Q: The target is a CN hydrolase domain-containing protein from Candidatus Marsarchaeota group 2, possibly just one domain of it.

Target sequence: MASIRGSMFRVAVTQMNAYSFDKHRNLRLVGRLLKASSKRSAQLVVFPELCVTGYSVLRDAVRVAESVPGPSTRFVSSLASELGLNVVIGMVEEYNGGVYDSAVLIDSSGDVTGFHST

Starting nanobody, numbered sequentially: QVQLQESGGGLVQPGGSLTLSCAASGYDYIVLAMGWFRQAPGKENEGVAAIFISNGSTTYADSVKGRFTISRDNAKDTVYLRMNSLKPEDTAIYYCASLSLGRRKPSVAQYWGQGTQVTVSS

Backbone model:
């Protein structure tokens, strides 16, 4: 868990050890970190690559892939809106028949404006 | 890469006004926030104003509230700092900064312009 202090761009850069194949446990941890970052007046919270799915799942990524929007991003969107936070999360995304290691941007209104990565 | 270009600095009398602008350019990025920082000789870098692009939320340093206004051009990655009722203590190099998300792995980075001088002197 990390926090960056700044007067204008208040960004929390989080550290978490994601659990492979246990998205529910990872999302509970994401939720706790979002609430903690909000209490520290963060405007943007950045999570590690693949924080929702765990890093060691890349060989079997199809098991954990989700469309965006999907269950994980809807959970994070609800919290982002409630807490007034902008959030970047990492996850395995299913798109057009492929799976991707994606960074997803969710704004403080809860809107998903994400983009893809390799 | 994101490149930031400031303009609008200069010499102005106390009580005067200036408007700074900052244009972001480049490719393969999404701008999340833009803002202004300043550094007077012998002083630490100080945040002045910021705006988050997605919802227009603004933040101001206490020393400039009511005098400075940050705004954006929705059609461009450009922000403005309208500075009114300028005081000698506002004299500084003003730097534009952006907080941007690149296409690499979750990589949020802060980018800086080269600065524009504002001098408030009678």
């Amino acid at each position: 868990m990390a926090s960056i202090r700044g007067s204008m761009f208040r960004v929390a850069v989080t550290q978490m050890n994601a659990y492979s194949f246990d998205k529910h446990r990872n999302l509970r941890l994401v939720g706790r970190l979002l609430k903690a970052s909000s209490k520290r007046s963060a405007q943007l919270v950045v999570f590690p690559e693949l924080c929702v799915t765990g890093y060691s799942v890349l060989r079997d990524a199809v098991r954990v892939a989700e469309s965006v929007p999907g269950p994980s991003t809807r959970f994070v969107s609800s919290l982002a809106s409630e807490l007034g936070l902008n959030v970047v999360i990492g996850m395995v995304e299913e798109y057009n028949g492929g799976v991707y290691d994606s960074a997803v941007l969710i704004d403080s209104s809860g809107d998903v404006t994400g983009f893809h990565s390799t | 890469q994101v490149q930031l270009q400031e303009s609008g600095g200069g010499l102005v009398q106390p009580g005067g006004s200036l408007t700074l602008s900052c244009a972001a350019s480049g490719y393969d990025y999404i701008v999340l926030a833009m803002g202004w920082f300043r550094q007077a000789p012998g002083k630490e870098n100080e945040g002045v104003a910021a705006i988050f692009i997605s919802n227009g939320s603004t933040t101001y340093a206490d020393s400039v509230k009511g005098r400075f206004t940050i705004s954006r051009d929705n059609a461009k990655d450009t922000v403005y700092l309208r500075m009114n009722s300028l005081k000698p203590e506002d004299t500084a190099i003003y730097y534009c900064a952006s907080l941007s998300l690149g296409r690499r792995k979750p990589s949020v980075a802060q980018y800086w312009g080269q600065g524009t001088q504002v001098t408030v002197s009678s």

A: All structures and outcomes here are computed predictions, with no experiment behind them.

Q: What does F52L do in the binder's CDR2?

A: It ranks about level with the start, which remains the baseline. Phe52 rests against target Gln43, whereas the smaller leucine meets target Phe9 and Asn86 in a shifted pose. Binder Leu32 trades target Leu105 for Leu44, and binder Leu99 loses target Phe9. Gains and losses may cancel.

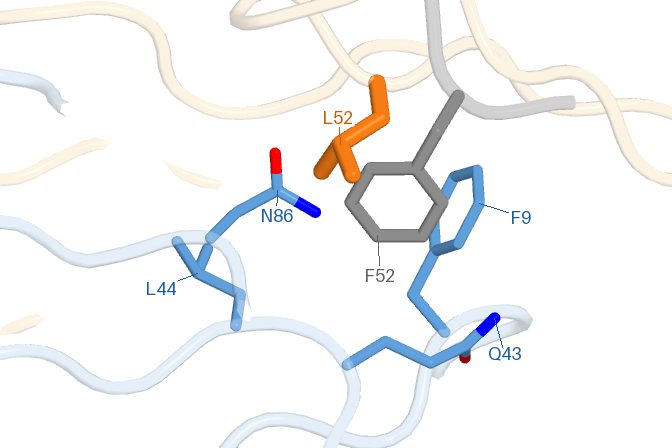
F52L beside target Phe9, Gln43 and Asn86, with the old side chain gray, the new one orange and target residues blue. Dashes in these pictures mark polar contacts in a single prediction; the discussion ignores those that don't recur across predictions.

Q: How about L101I, G102I and V108L together in CDR3?

A: The variant ranks worse. In the baseline, Leu101 grazes target Val88 and Leu105, Gly102 has no lasting partner, and Val108 sits against target Val46. The variant has no reliable predicted placement, and no single substitution can be blamed.

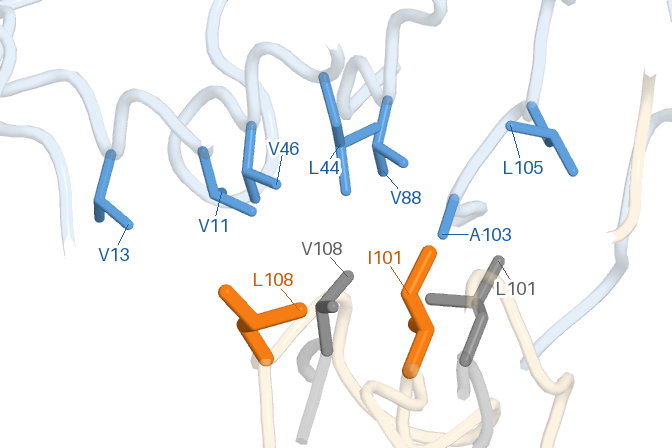
V108L and L101I near target Leu44, Val46, Val88 and Leu105.

Q: And T59F, in CDR2?

A: It is inferior by the score. Thr59 lies against target Met8 and hydrogen-bonds to target Gln43. With phenylalanine the binder's placement becomes uncertain, perhaps because the bulky ring cannot supply that bond.

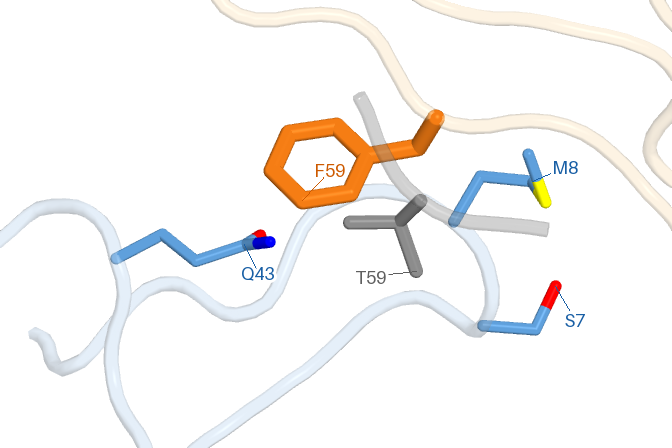
T59F with target Ser7, Met8 and Gln43.

Q: What if S54R in CDR2 joins L101R and V108L in CDR3?

A: That ranks far worse. Ser54 hydrogen-bonds to target Asn86 beside Asp107, while Leu101 and Val108 face greasy target side chains. Long, charged arginines may suit neither site, but without a dependable pose the three effects cannot be separated.

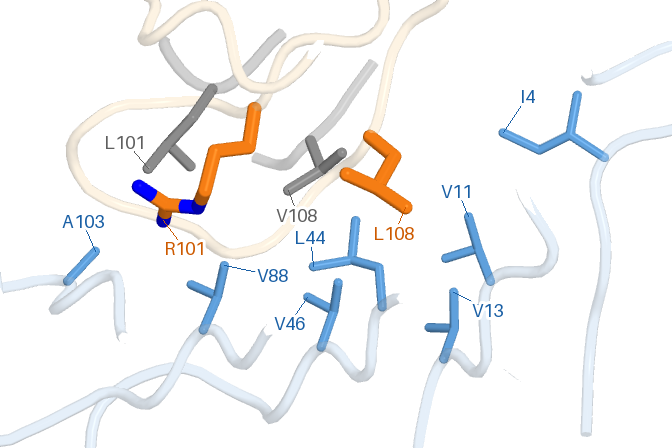
V108L and L101R near target Leu44, Val46, Val88 and Ala103.

Q: What comes of G102F in CDR3?

A: The ranking hardly moves. Neither glycine nor phenylalanine holds a steady contact with the target, so the ring seems to have little to bury itself against. Binder Leu99 loses target Leu44 at no evident cost.

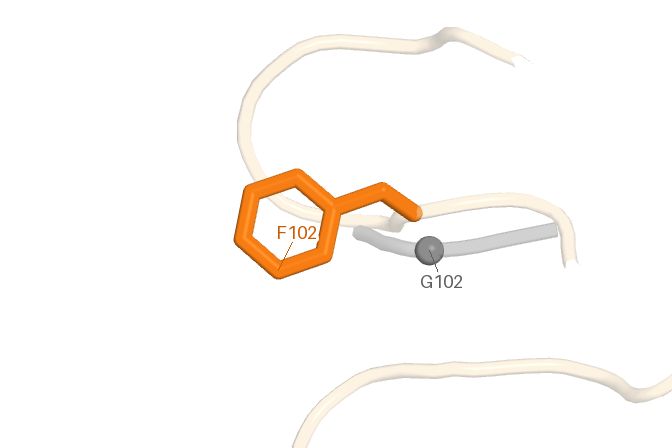
G102F, with no target residue close enough to draw.

Q: And its neighbor, with R103N?

A: The score is much the same. Arg103 brushes target His116 and Ser117, and asparagine brushes only His116, while binder Leu32 picks up target Leu44. The positive charge appears dispensable here.

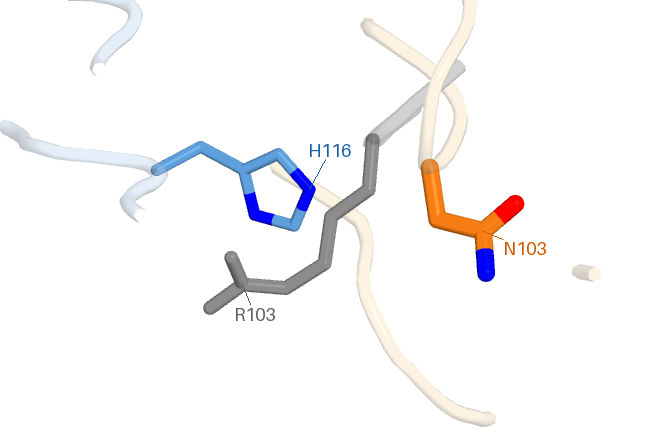
R103N near target His116, with the old binder laid onto the new pose.

Q: How does L101G fare in the same loop?

A: It ranks worse. Leu101 only skims target Val88 and Leu105, yet without its side chain the prediction no longer settles on a pose. The leucine may shield that nonpolar surface, or glycine may make the loop too flexible.

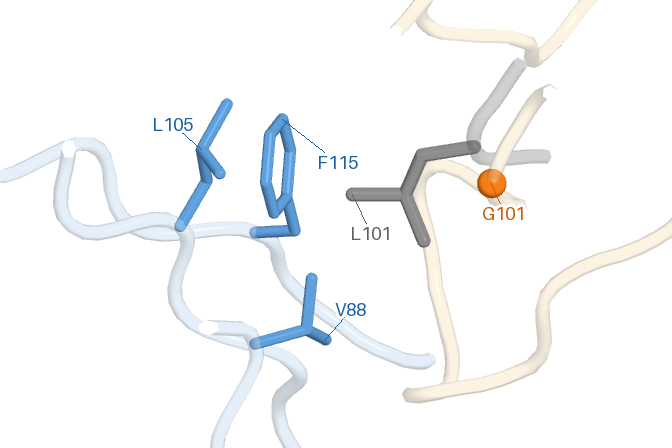
L101G with target Val88, Leu105 and Phe115.

Q: What about S100N, also in CDR3?

A: It roughly ties with the baseline, still the starting design. Neither small polar residue makes a persistent contact with the target.

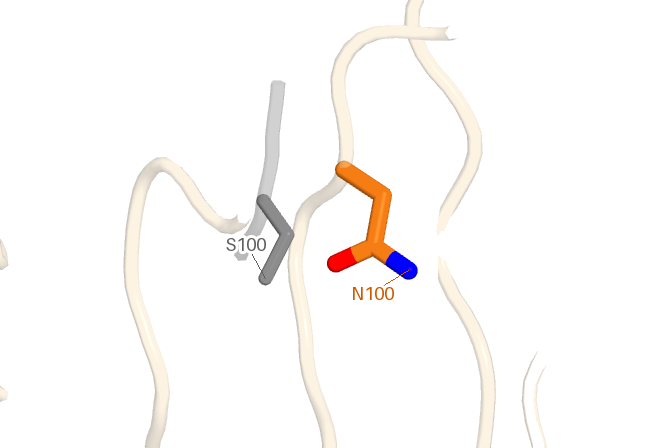
S100N, with no target residue within drawing range.

Q: Suppose A50L in CDR2 is combined with L99Q and G102A in CDR3?

A: The combination is inferior by the score. Ala50 fits against target Met8 and Phe9, Leu99 covers target Phe9, Val11 and Leu44, and Gly102 has no stable partner. The variant's pose is unresolved. Crowding at 50 or a polar amide on that hydrophobic patch could each be responsible.

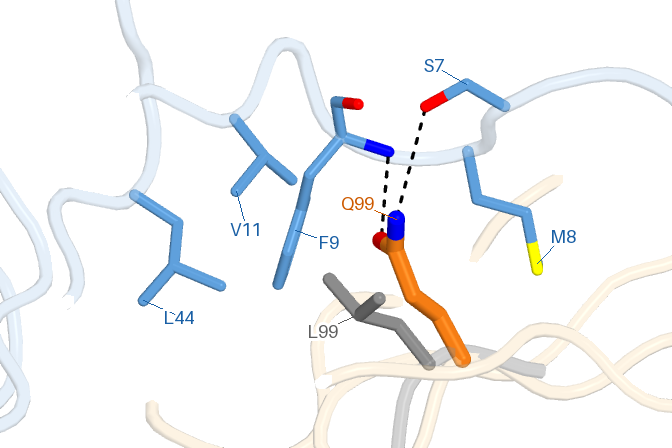
L99Q with target Phe9, Val11 and Leu44.

Q: What happens with G102Y in CDR3?

A: There is no real change in rank. Like glycine and phenylalanine, tyrosine finds no consistent partner on the target, even with its hydroxyl.

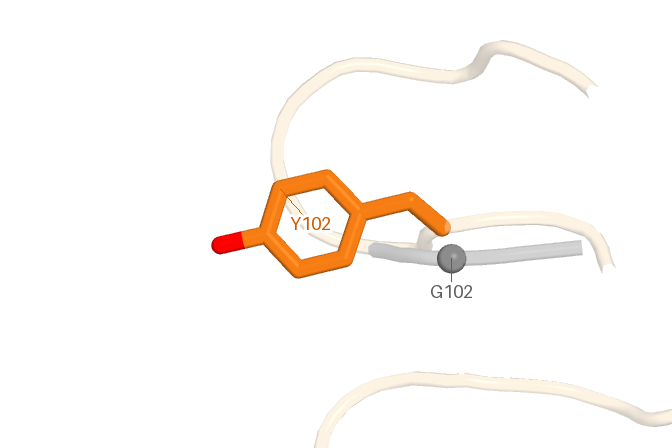
G102Y, with no target residue near enough to show.

Q: What does L32I do in CDR1?

A: It ranks far better and becomes the baseline. Leu32 lies against target Leu105, while isoleucine reaches both Leu105 and Leu44. Branching nearer the backbone probably fits these strand residues more snugly. Leu32 also reaches Leu44 in some variants that merely tie, so that contact alone is unlikely to explain the gain.

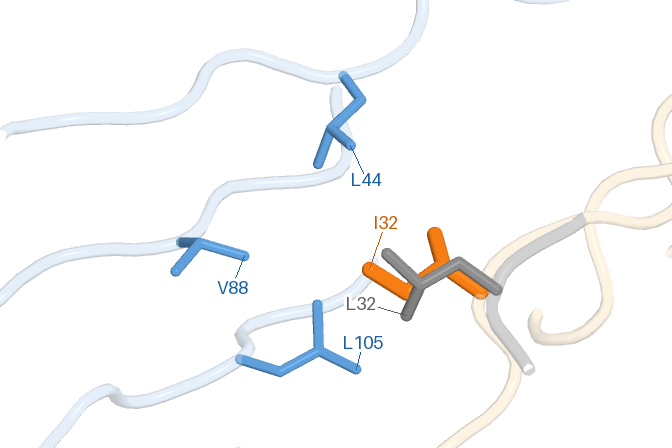
L32I with target Leu44, Val88 and Leu105.

Q: On that baseline, what about G102L in CDR3?

A: The two rank about equally. Glycine and leucine both just graze target Phe115, so the added hydrophobic bulk apparently goes unused.

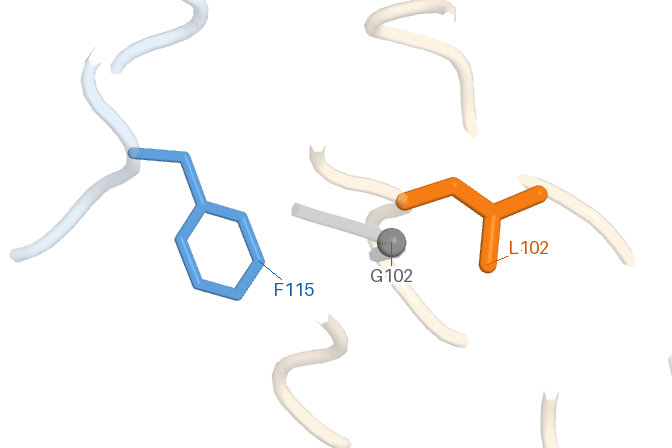
G102L near target Phe115.

Q: And A97P, at the base of CDR3?

A: This variant ranks worse. Proline keeps alanine's contact with target Phe9, but binder Gln110 loses its hold on that ring. Proline lacks a backbone NH and may distort the strand leading into the loop.

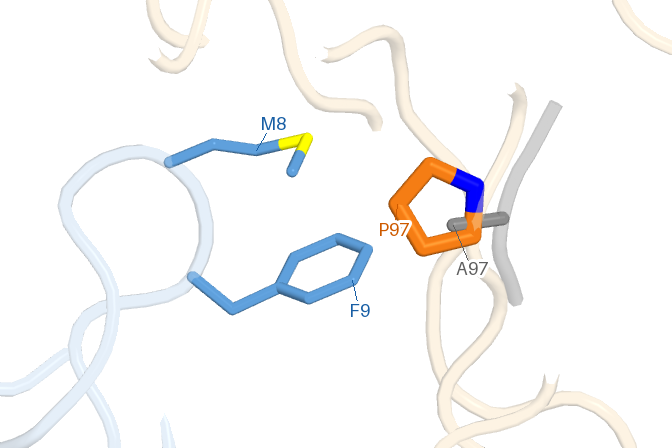
A97P beside target Met8 and Phe9.

Q: How does S100N fare with Ile32 present?

A: Here it is superior by the score and is carried forward. Neither serine nor asparagine steadily touches the target, and binder Val108 loses contact with target Val88, so the contacts do not explain the gain. Given the earlier tie, its effect may depend on the surrounding sequence.

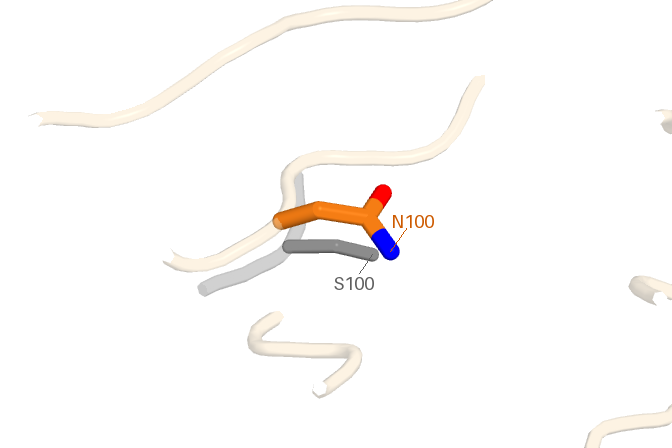
S100N, with no target residue close enough to appear.

Q: What about T59N in CDR2 with A109P and Q110L in CDR3?

A: Together they rank better, and all three enter the baseline. Asn59 keeps threonine's hydrogen bond to target Gln43 and replaces packing against target Met8 with a bond to its backbone. Leu110 meets target Phe9 as glutamine does, but with a wholly nonpolar side chain. Pro109, like alanine, has no steady partner, though it may stiffen the loop, and binder Val108 gains target Leu44. Which substitution helps is unknown.

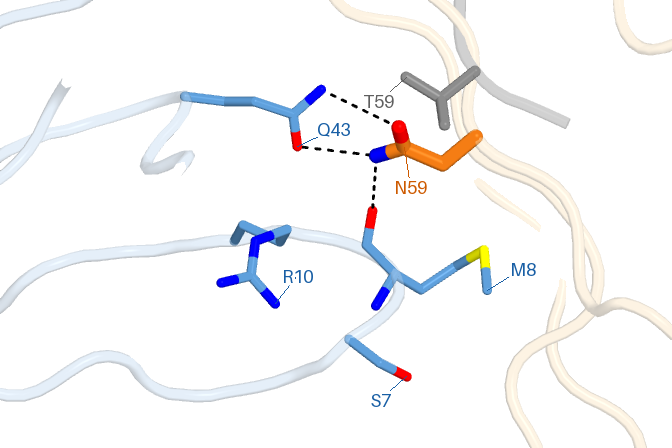
T59N with target Ser7, Met8, Arg10 and Gln43.

Q: What does I32L do in CDR1 now?

A: The variant is far inferior by the score. Leucine keeps target Leu44 and Leu105 but gives up Asn86. Binder Ile30, Leu99 and Leu101 also lose target Thr113, Leu44 and Ala103, respectively. This suggests that isoleucine's shape helps seat both CDR1 and CDR3.

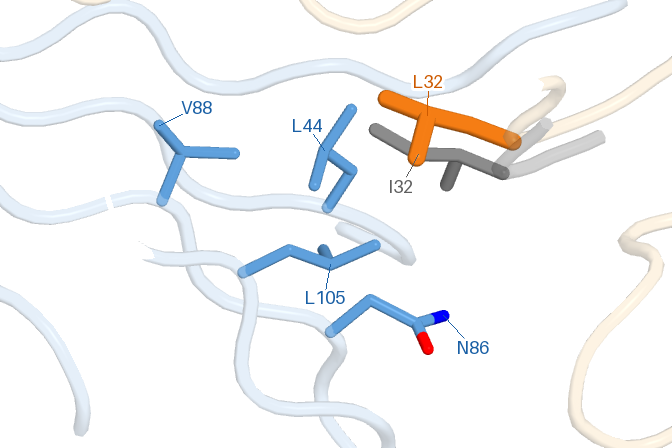
I32L with target Leu44, Asn86, Val88 and Leu105.

Q: And N59V in CDR2 with R103L and P106L in CDR3?

A: They rank far worse. Val59 touches target Met8 but cannot make asparagine's hydrogen bonds. Leu103 keeps target Phe115 and adds His116, but Arg103's backbone bond to target Ser117 disappears. Pro106 nestles among target Pro48, Glu49, Ile89, Gly90 and Ala103, whereas leucine reaches only Val88 and Ala103. CDR2 gains some contacts and CDR1 loses some. Any of these losses could contribute.

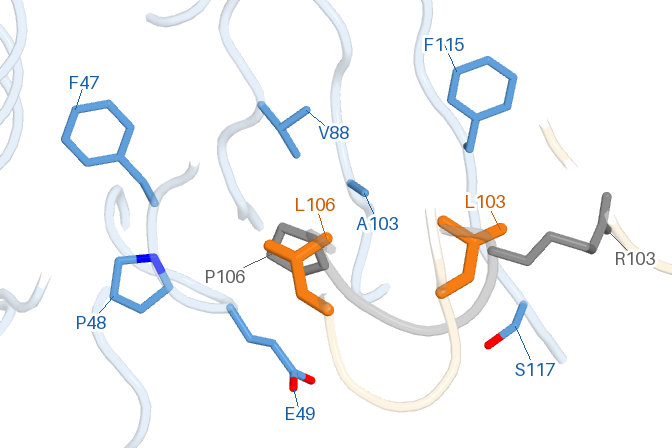
P106L and R103L near target Pro48, Glu49, Ala103, Phe115 and Ser117.

Q: What about S54D in CDR2 with L99I and P106L in CDR3?

A: This set ranks far worse than the baseline. Asp54 retains serine's hydrogen bonds to target Asn86 and Ser108, but brings a negative charge close to target Asp107. Ile99 keeps target Phe9 and loses Leu44. Leu106 gains target Val88 but loses Glu49, Ile89 and Gly90. Repulsion and poorer packing are both plausible causes, though neither is isolated.

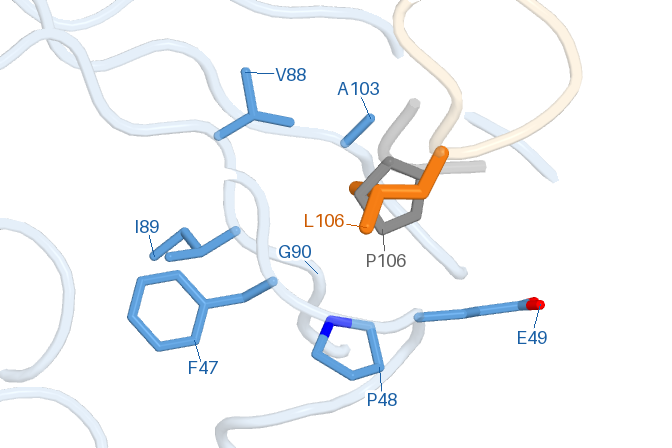
P106L with target Pro48, Glu49, Val88, Ile89, Gly90 and Ala103.

Q: Which design is best overall?

A: The one carrying L32I, T59N, S100N, A109P and Q110L. It ranks far better than the start, and its interface is predicted with confidence.

Final sequence: QVQLQESGGGLVQPGGSLTLSCAASGYDYIVIAMGWFRQAPGKENEGVAAIFISNGSTNYADSVKGRFTISRDNAKDTVYLRMNSLKPEDTAIYYCASLNLGRRKPSVPLYWGQGTQVTVSS

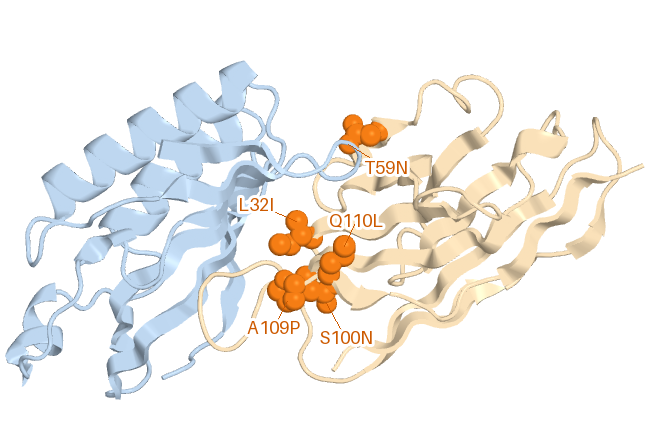
The final complex, with the target pale blue, the binder pale orange and side chains that differ from the start as orange spheres.

Q: What does this target want from a binder?

A: The predictions favor nonpolar cover for its hydrophobic strands and for its Met8 and Phe9. The clearest preference is isoleucine over leucine at binder position 32, against target Leu44, Asn86 and Leu105. Binder Ala33, Phe37, Ala50, Phe52, Leu99 and Leu110 surround target Phe9. Binder Ile30, Leu101 and Val108 extend the cover along the strands, and compact Pro106 fits beside target Pro48 and Gly90.

In CDR2, the predictions favor small, neutral hydrogen-bonding side chains: Ser54 and Asn55 toward target Asn86 and Ser108, and Asn59 toward target Gln43 and the Met8 backbone. Binder position 102 tolerates bulk without benefit, and Asn100 helps in only one setting, for unclear reasons.

They disfavor Phe59, Pro97 and Gly101 in the binder, each tried alone. Charge at 54, replacements for Leu99 and leucine at 106 or 108 also look unfavorable, although that evidence comes only from combined substitutions.